A proline on a short loop, with three aromatic side chains of the binder gathered around it, was the landmark of this site. The target was a TrkA domain protein from Mycobacteriales, possibly just one domain of it, and the binder was a nanobody. All structures and binding effects described here were computed, and none was measured.

Target sequence: MDIDRTTIPGAGVLHSFLPRHGTRFALLTQSSGARRLLAYVGDSDEPTIDIELEPDEADQVAELMRSRTFGDRLARLEHRLDLLTDGKAHP

Starting nanobody: EVQLVESGGGLVQPGGSLTLSCAASGFTGELHMMAWYRQAPGKKRELVAFITLDGQKFYMDSVKGRFTISRDNAKNSVYLQMNSLRAEDTAVYYCAAQAVGLPPFSWGQGTLVTVSS

Modelled complex:
């Protein structure tokens, strides 16, 4: 995926994305910490989708988008702890 | 360095329209980003709109639906079409641009837009 980063004085940081399968989108991280998710559907130059997310909402979306969710990571840590307590990792 | 020259400012009545233009020179390669900012007396300079090299546009909420940004890459120019102007749009409007991979932004001298009856 092609990613481009620009600091926009007085507004925040813009990350522009071109995914391998086509729809351009961007993330504007504002100085307040809020995010704006912008999509340019159908090769539009105008943003056809413009979603503002508070920092906590952005965290929720980001966690759901991860290929390995928090629950999966927790399960992995629990498994590793079980291996340690079963004596497999004892030096 | 990138040099920017704005034009098209002036006095206009509320509800009127105005087109700002900005021509860029003094650079090599392509302009990554072109933008319009504005500064009202006693206020901080604020972003109005930007347009990327690929033509992706963004507008402040206060101007969305009323202002249109565009660029002509062959002329290295950016435009701001301002419609349905309001008194709150009164400001000095600045053109800004960034060459590919080169911070910081370069700034024009500004053009005054006055919206008054």

Numbering is sequential along each chain. The nanobody's Y37, F105 and W107 surrounded that proline, target P9, while CDR2 lay across neighboring strands and reached an acidic loop. Each mutant was built on the running best, initially the starting nanobody, and its substitutions were kept only if it came out ahead.

The first mutant combined Q56R, K57Y and Y59E in CDR2. Q56 had hydrogen-bonded to target S16, while K57 and Y59 held target E46 through a salt bridge and a hydrogen bond. The prediction was essentially unchanged. R56 gained salt bridges to target D43 and D45, perhaps offsetting the loss of both bonds to E46.

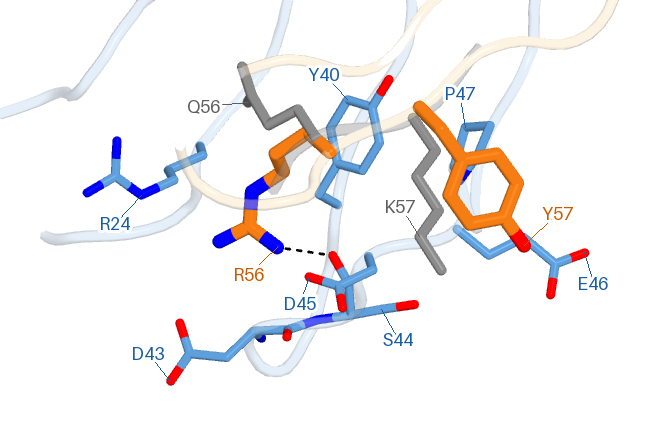
Q56R and K57Y near target R24, Y40 and D43 to P47, with old side chains gray, new ones orange and target residues blue. Dashes in these pictures mark polar contacts in a single prediction; a bond that most other predictions lack is treated as absent in the text.

T52D replaced a CDR2 threonine that only grazed target L14. The calculation had no preference. The aspartate found no lasting partner, and a few contacts elsewhere lapsed at no apparent cost.

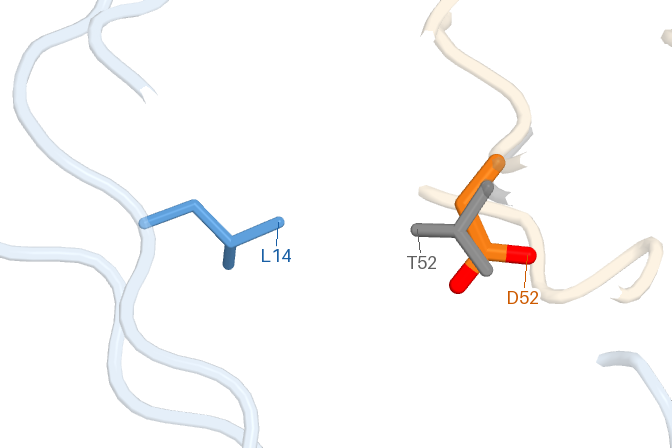
T52D beside target L14.

F58Y added a hydroxyl to the CDR2 ring resting on target L28, R36 and L38. The modelled interface held level. Tyrosine covered the same three residues, so the hydroxyl apparently fitted without contributing.

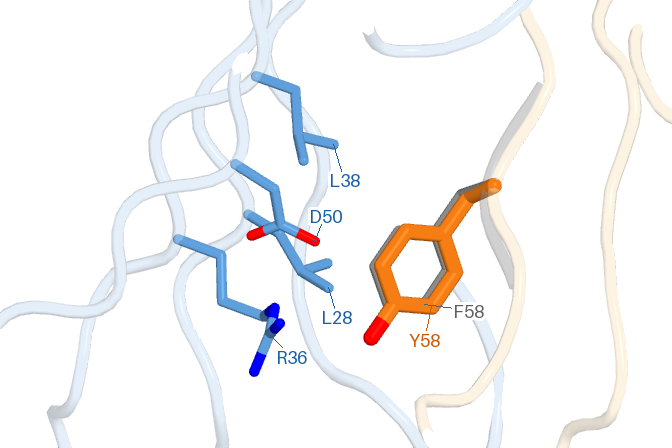
F58Y among target L28, R36, L38 and D50.

F50R, G55D and Y59M came together in CDR2, where F50 had covered target I8 and L14, G55 had brushed target D45, and Y59 had bonded to target E46. This mutant came out behind in the prediction. It could not be placed reliably. A charge on a hydrophobic patch was a plausible cause, though no substitution was isolated.

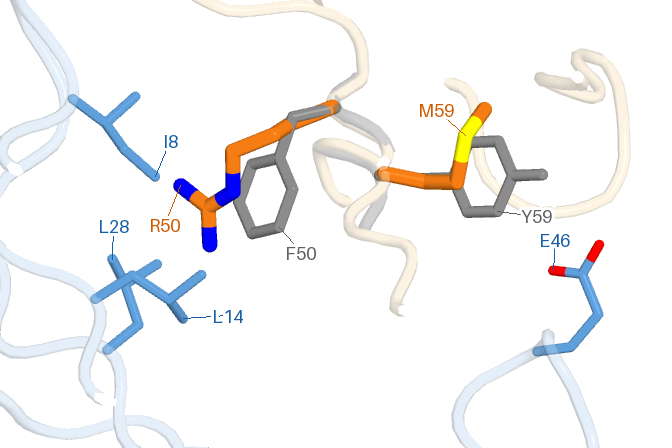
F50R and Y59M overlaid on the earlier pose, with target I8, L14, L28 and E46.

F58D put a small acid in place of the ring lying on target L28, R36 and L38. The calculation disfavored it and gave no dependable pose. Even with an arginine nearby, a carboxylate was probably a poor partner for two leucines.

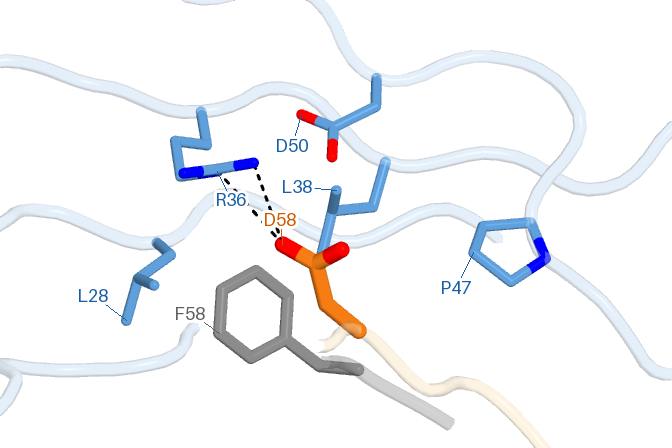
F58D with target L28, R36, L38, P47 and D50.

Q56D, F58M and Y59R altered the side chains facing target S16, the leucine pair and E46, respectively. The mutant tied with the running best. D56 and R59 formed salt bridges to target R24 and E46, and M58 preserved the ring's contacts. Bonds lost by binder H32 and K57 may have cancelled any gain.

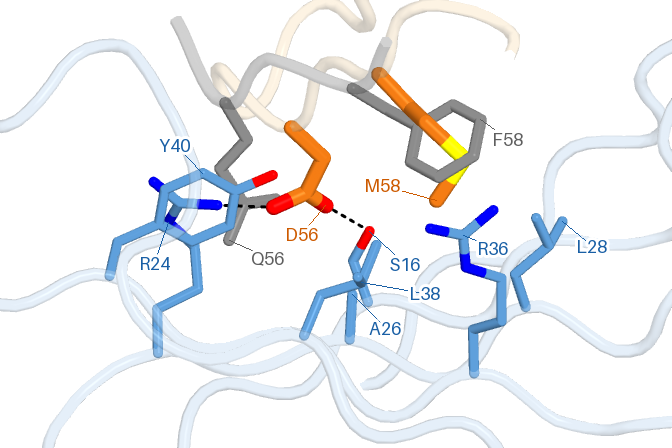
Q56D and F58M near target S16, R24, L28, R36, L38 and Y40.

K57F removed a lysine whose charge paired with target E46 and whose backbone bonded to target Y40 and D45. The modelled interface deteriorated, leaving no trustworthy pose. Losing a positive charge beside the acidic loop may explain this. Tyrosine had been tolerated here, but alongside an arginine at position 56 that could have compensated.

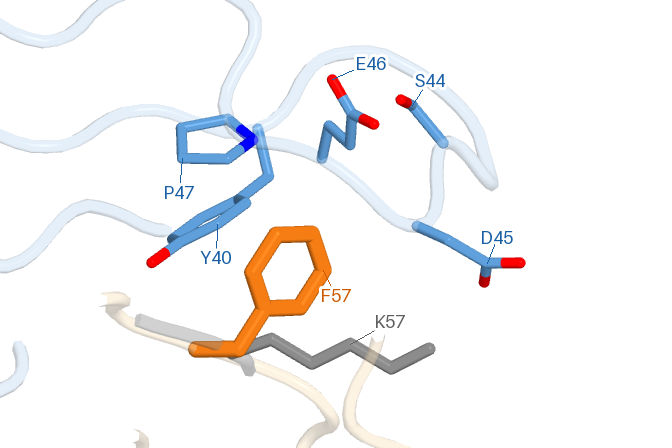
K57F beside target Y40 and S44 to P47.

D54G and G55S in CDR2 were joined by F105Y in CDR3. D54 and G55 had only skimmed target R24 and D45, while F105 lay against target T6 and P9. The calculation favored the trio, which became the running best. G54 bonded through its backbone to target R24, S55 leaned on target D45, and Y105 hydrogen-bonded to the backbone of target T7 while still touching P9. Any of these could have helped.

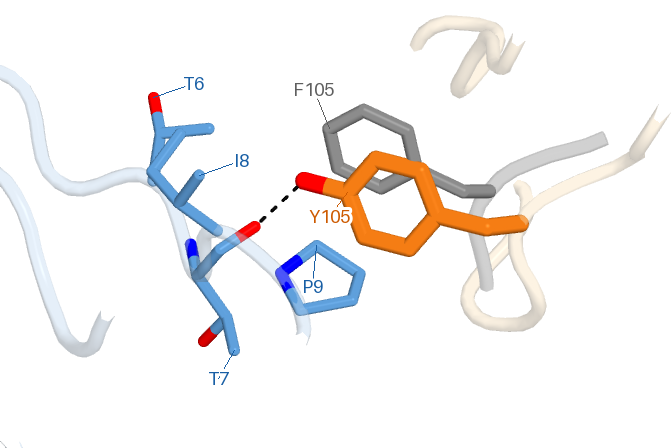
F105Y alongside target T6, T7, I8 and P9.

Q98R lengthened a CDR3 side chain that scarcely reached target T6. Little changed in the prediction. Arginine likewise only brushed target T6 and T7, apparently too peripheral to matter.

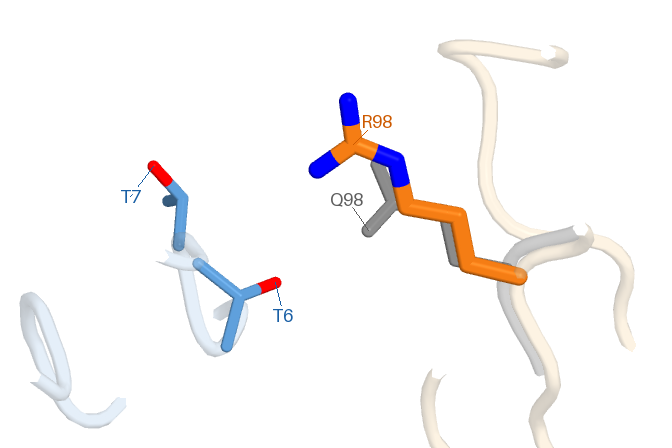
Q98R near target T6 and T7.

M33G, F50R and Y105S spanned all three CDRs, replacing side chains that together covered target T6 to P9 and L14. The mutant fell far behind in the prediction, and its position on the target was uncertain. Removing so much nonpolar surface at once probably undermined the packing along this stretch.

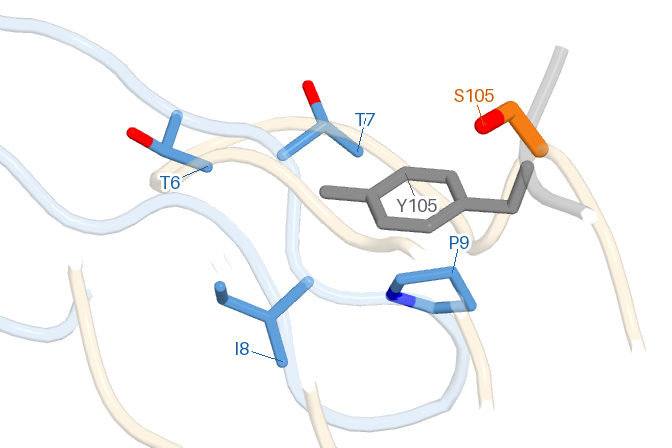
Y105S superimposed on the earlier pose, with target T6 to P9.

F58L, Y59R and Y105V exchanged three rings that had met the target's leucine pair, E46, and T7 and P9, respectively. The modelled interface neither improved nor deteriorated. L58 touched target R36 and P47, R59 paired with target E46, and V105 stayed on target P9. Smaller hydrophobic residues seemed adequate in this combination.

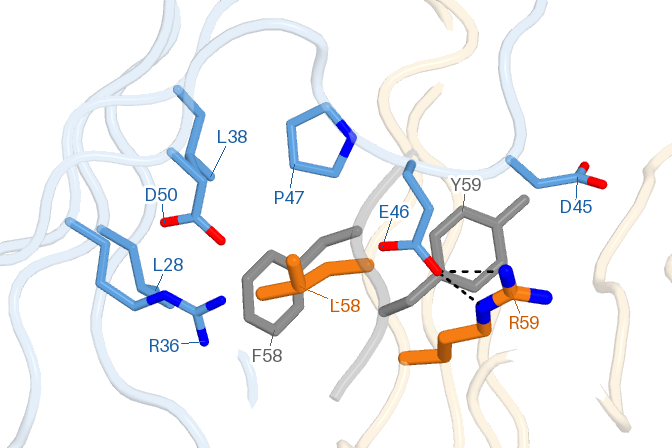
F58L and Y59R near target L28, R36, L38, E46 and P47.

F58S swapped the ring over target L28, R36 and L38 for a small polar group. It was disfavored by the calculation, and no reliable pose emerged. Since tyrosine, methionine and leucine had been tolerated and aspartate had not, the position appeared to need nonpolar bulk.

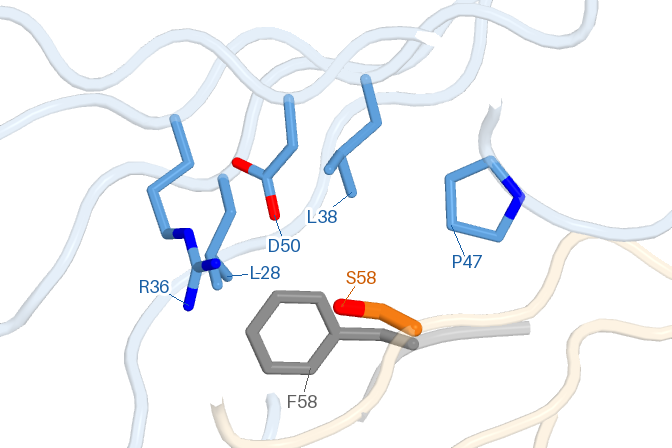
F58S facing target L28, R36, L38, P47 and D50.

Q56M replaced the glutamine that bonded to target S16 and rested on target Y40. The modelled interface improved, and this mutant became the running best. Methionine gave up the hydrogen bond but nestled against target S16, R24, F25 and Y40. Broader packing by a flexible, nonpolar chain probably outweighed a bond that water could also supply.

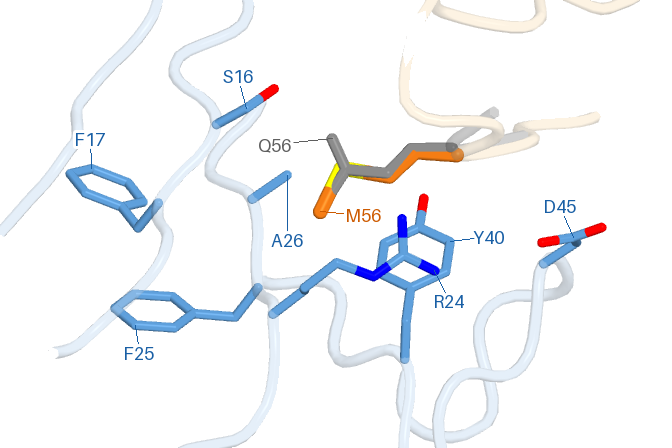
Q56M among target S16, R24, F25 and Y40.

L102T changed a CDR3 residue with no persistent target contact. The result was a draw in the calculation. Threonine made no lasting contact either, consistent with a position outside the interface.

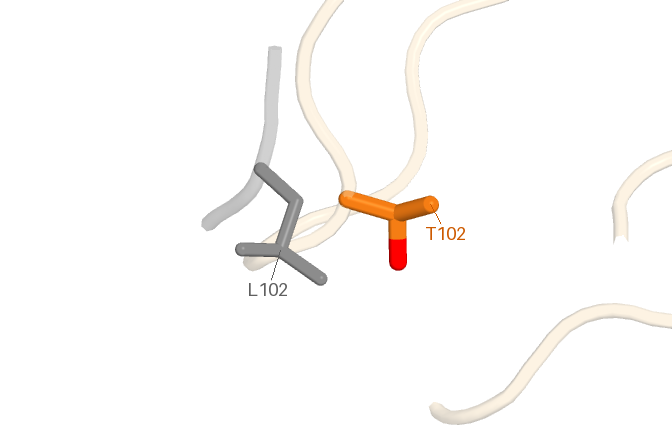
L102T, with no target residue close enough to show.

L31F, H32K and M33L rewrote part of CDR1. L31 had lacked a steady partner, H32 had hydrogen-bonded to target D4 and T6, and M33 had lain on target T6 and I8. The mutant came out ahead in the prediction and took over as the running best. K32 formed a salt bridge with target D4 and bonded to the backbone of target R5, while F31 stayed free and L33 kept the methionine's partners. The new charge pair was a plausible contributor, but it was never tested alone.

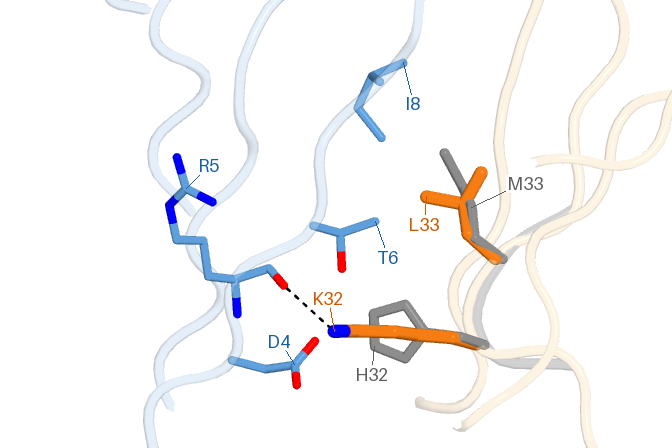
H32K and M33L against target D4, R5, T6 and I8.

F50Y, S55A and K57E returned to CDR2. F50 had covered target I8 and L14, S55 now only grazed target R24 and D45, and K57 now paired with target D45. The modelled interface deteriorated sharply. Y50 and A55 kept their predecessors' contacts, but E57 sat beside the acids D45 and E46 of the target, and binder Y59 lost its bond to the latter. Charge repulsion was the likeliest explanation, although the other substitutions could have contributed.

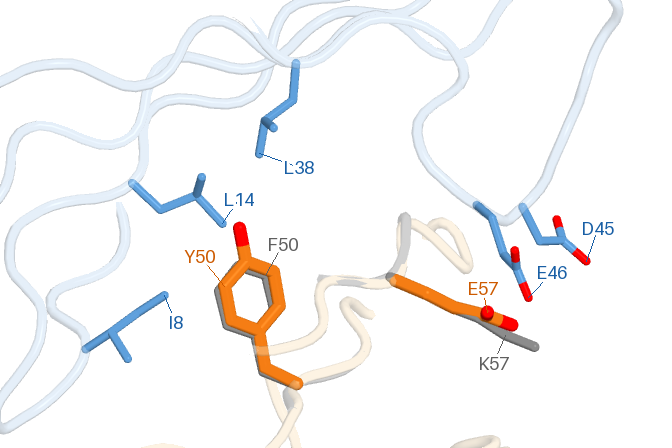
K57E and F50Y with target I8, L14, L38, D45 and E46.

S55K, Y59A and Y105N replaced that lightly touching serine and the tyrosines bonded to target E46 and T7. The calculation disfavored the combination. K55 stayed marginal, and neither A59 nor N105 held the target. Binder K32 also lost its salt bridge and binder W107 its contact with target P9, suggesting that the disruption spread beyond the substituted positions.

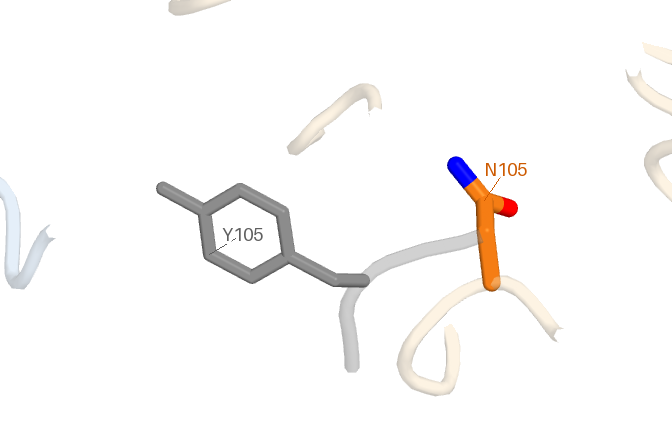
Y105N, with the old binder overlaid on the new pose and no target residue near enough to draw.

P104D introduced an acid at a CDR3 position that had no regular contact with the target. The prediction stayed about even. Aspartate found no partner either, which probably explained the indifference.

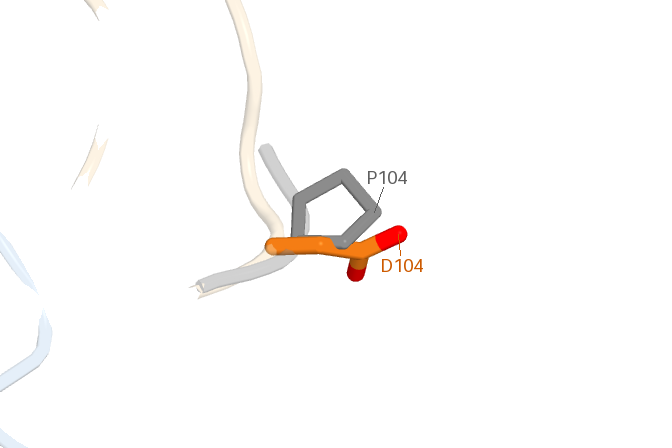
P104D, with no target residue within drawing distance.

The overall best carried L31F, H32K, M33L, D54G, G55S, Q56M and F105Y. It came out far ahead of the starting nanobody in the prediction, with moderate confidence in its modelled interface.

Final nanobody: EVQLVESGGGLVQPGGSLTLSCAASGFTGEFKLMAWYRQAPGKKRELVAFITLGSMKFYMDSVKGRFTISRDNAKNSVYLQMNSLRAEDTAVYYCAAQAVGLPPYSWGQGTLVTVSS

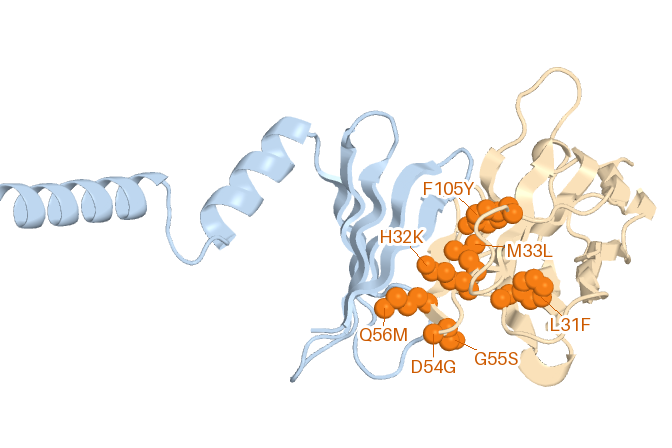
The whole final complex, with the target pale blue, the binder pale orange and side chains that differ from the start as orange spheres.

Overall, the predictions favored nonpolar cover for the target's strands: binder L33, L47 and F50 around target I8, a bulky hydrophobic residue at position 58 over target L28 and L38, and methionine at 56 against target Y40. Binder Y37, Y105 and W107 enclosed target P9. Complementary polar groups flanked this packing, with binder K32 facing target D4, K57 and Y59 facing target D45 and E46, and framework D61 and K64 pairing with target R36 and D50.

The calculations disfavored small polar residues at binder position 58 and phenylalanine alone at 57. They also argued against combinations that put an acid at 57, placed arginine at 50, or reduced the ring at 105 to a small polar side chain.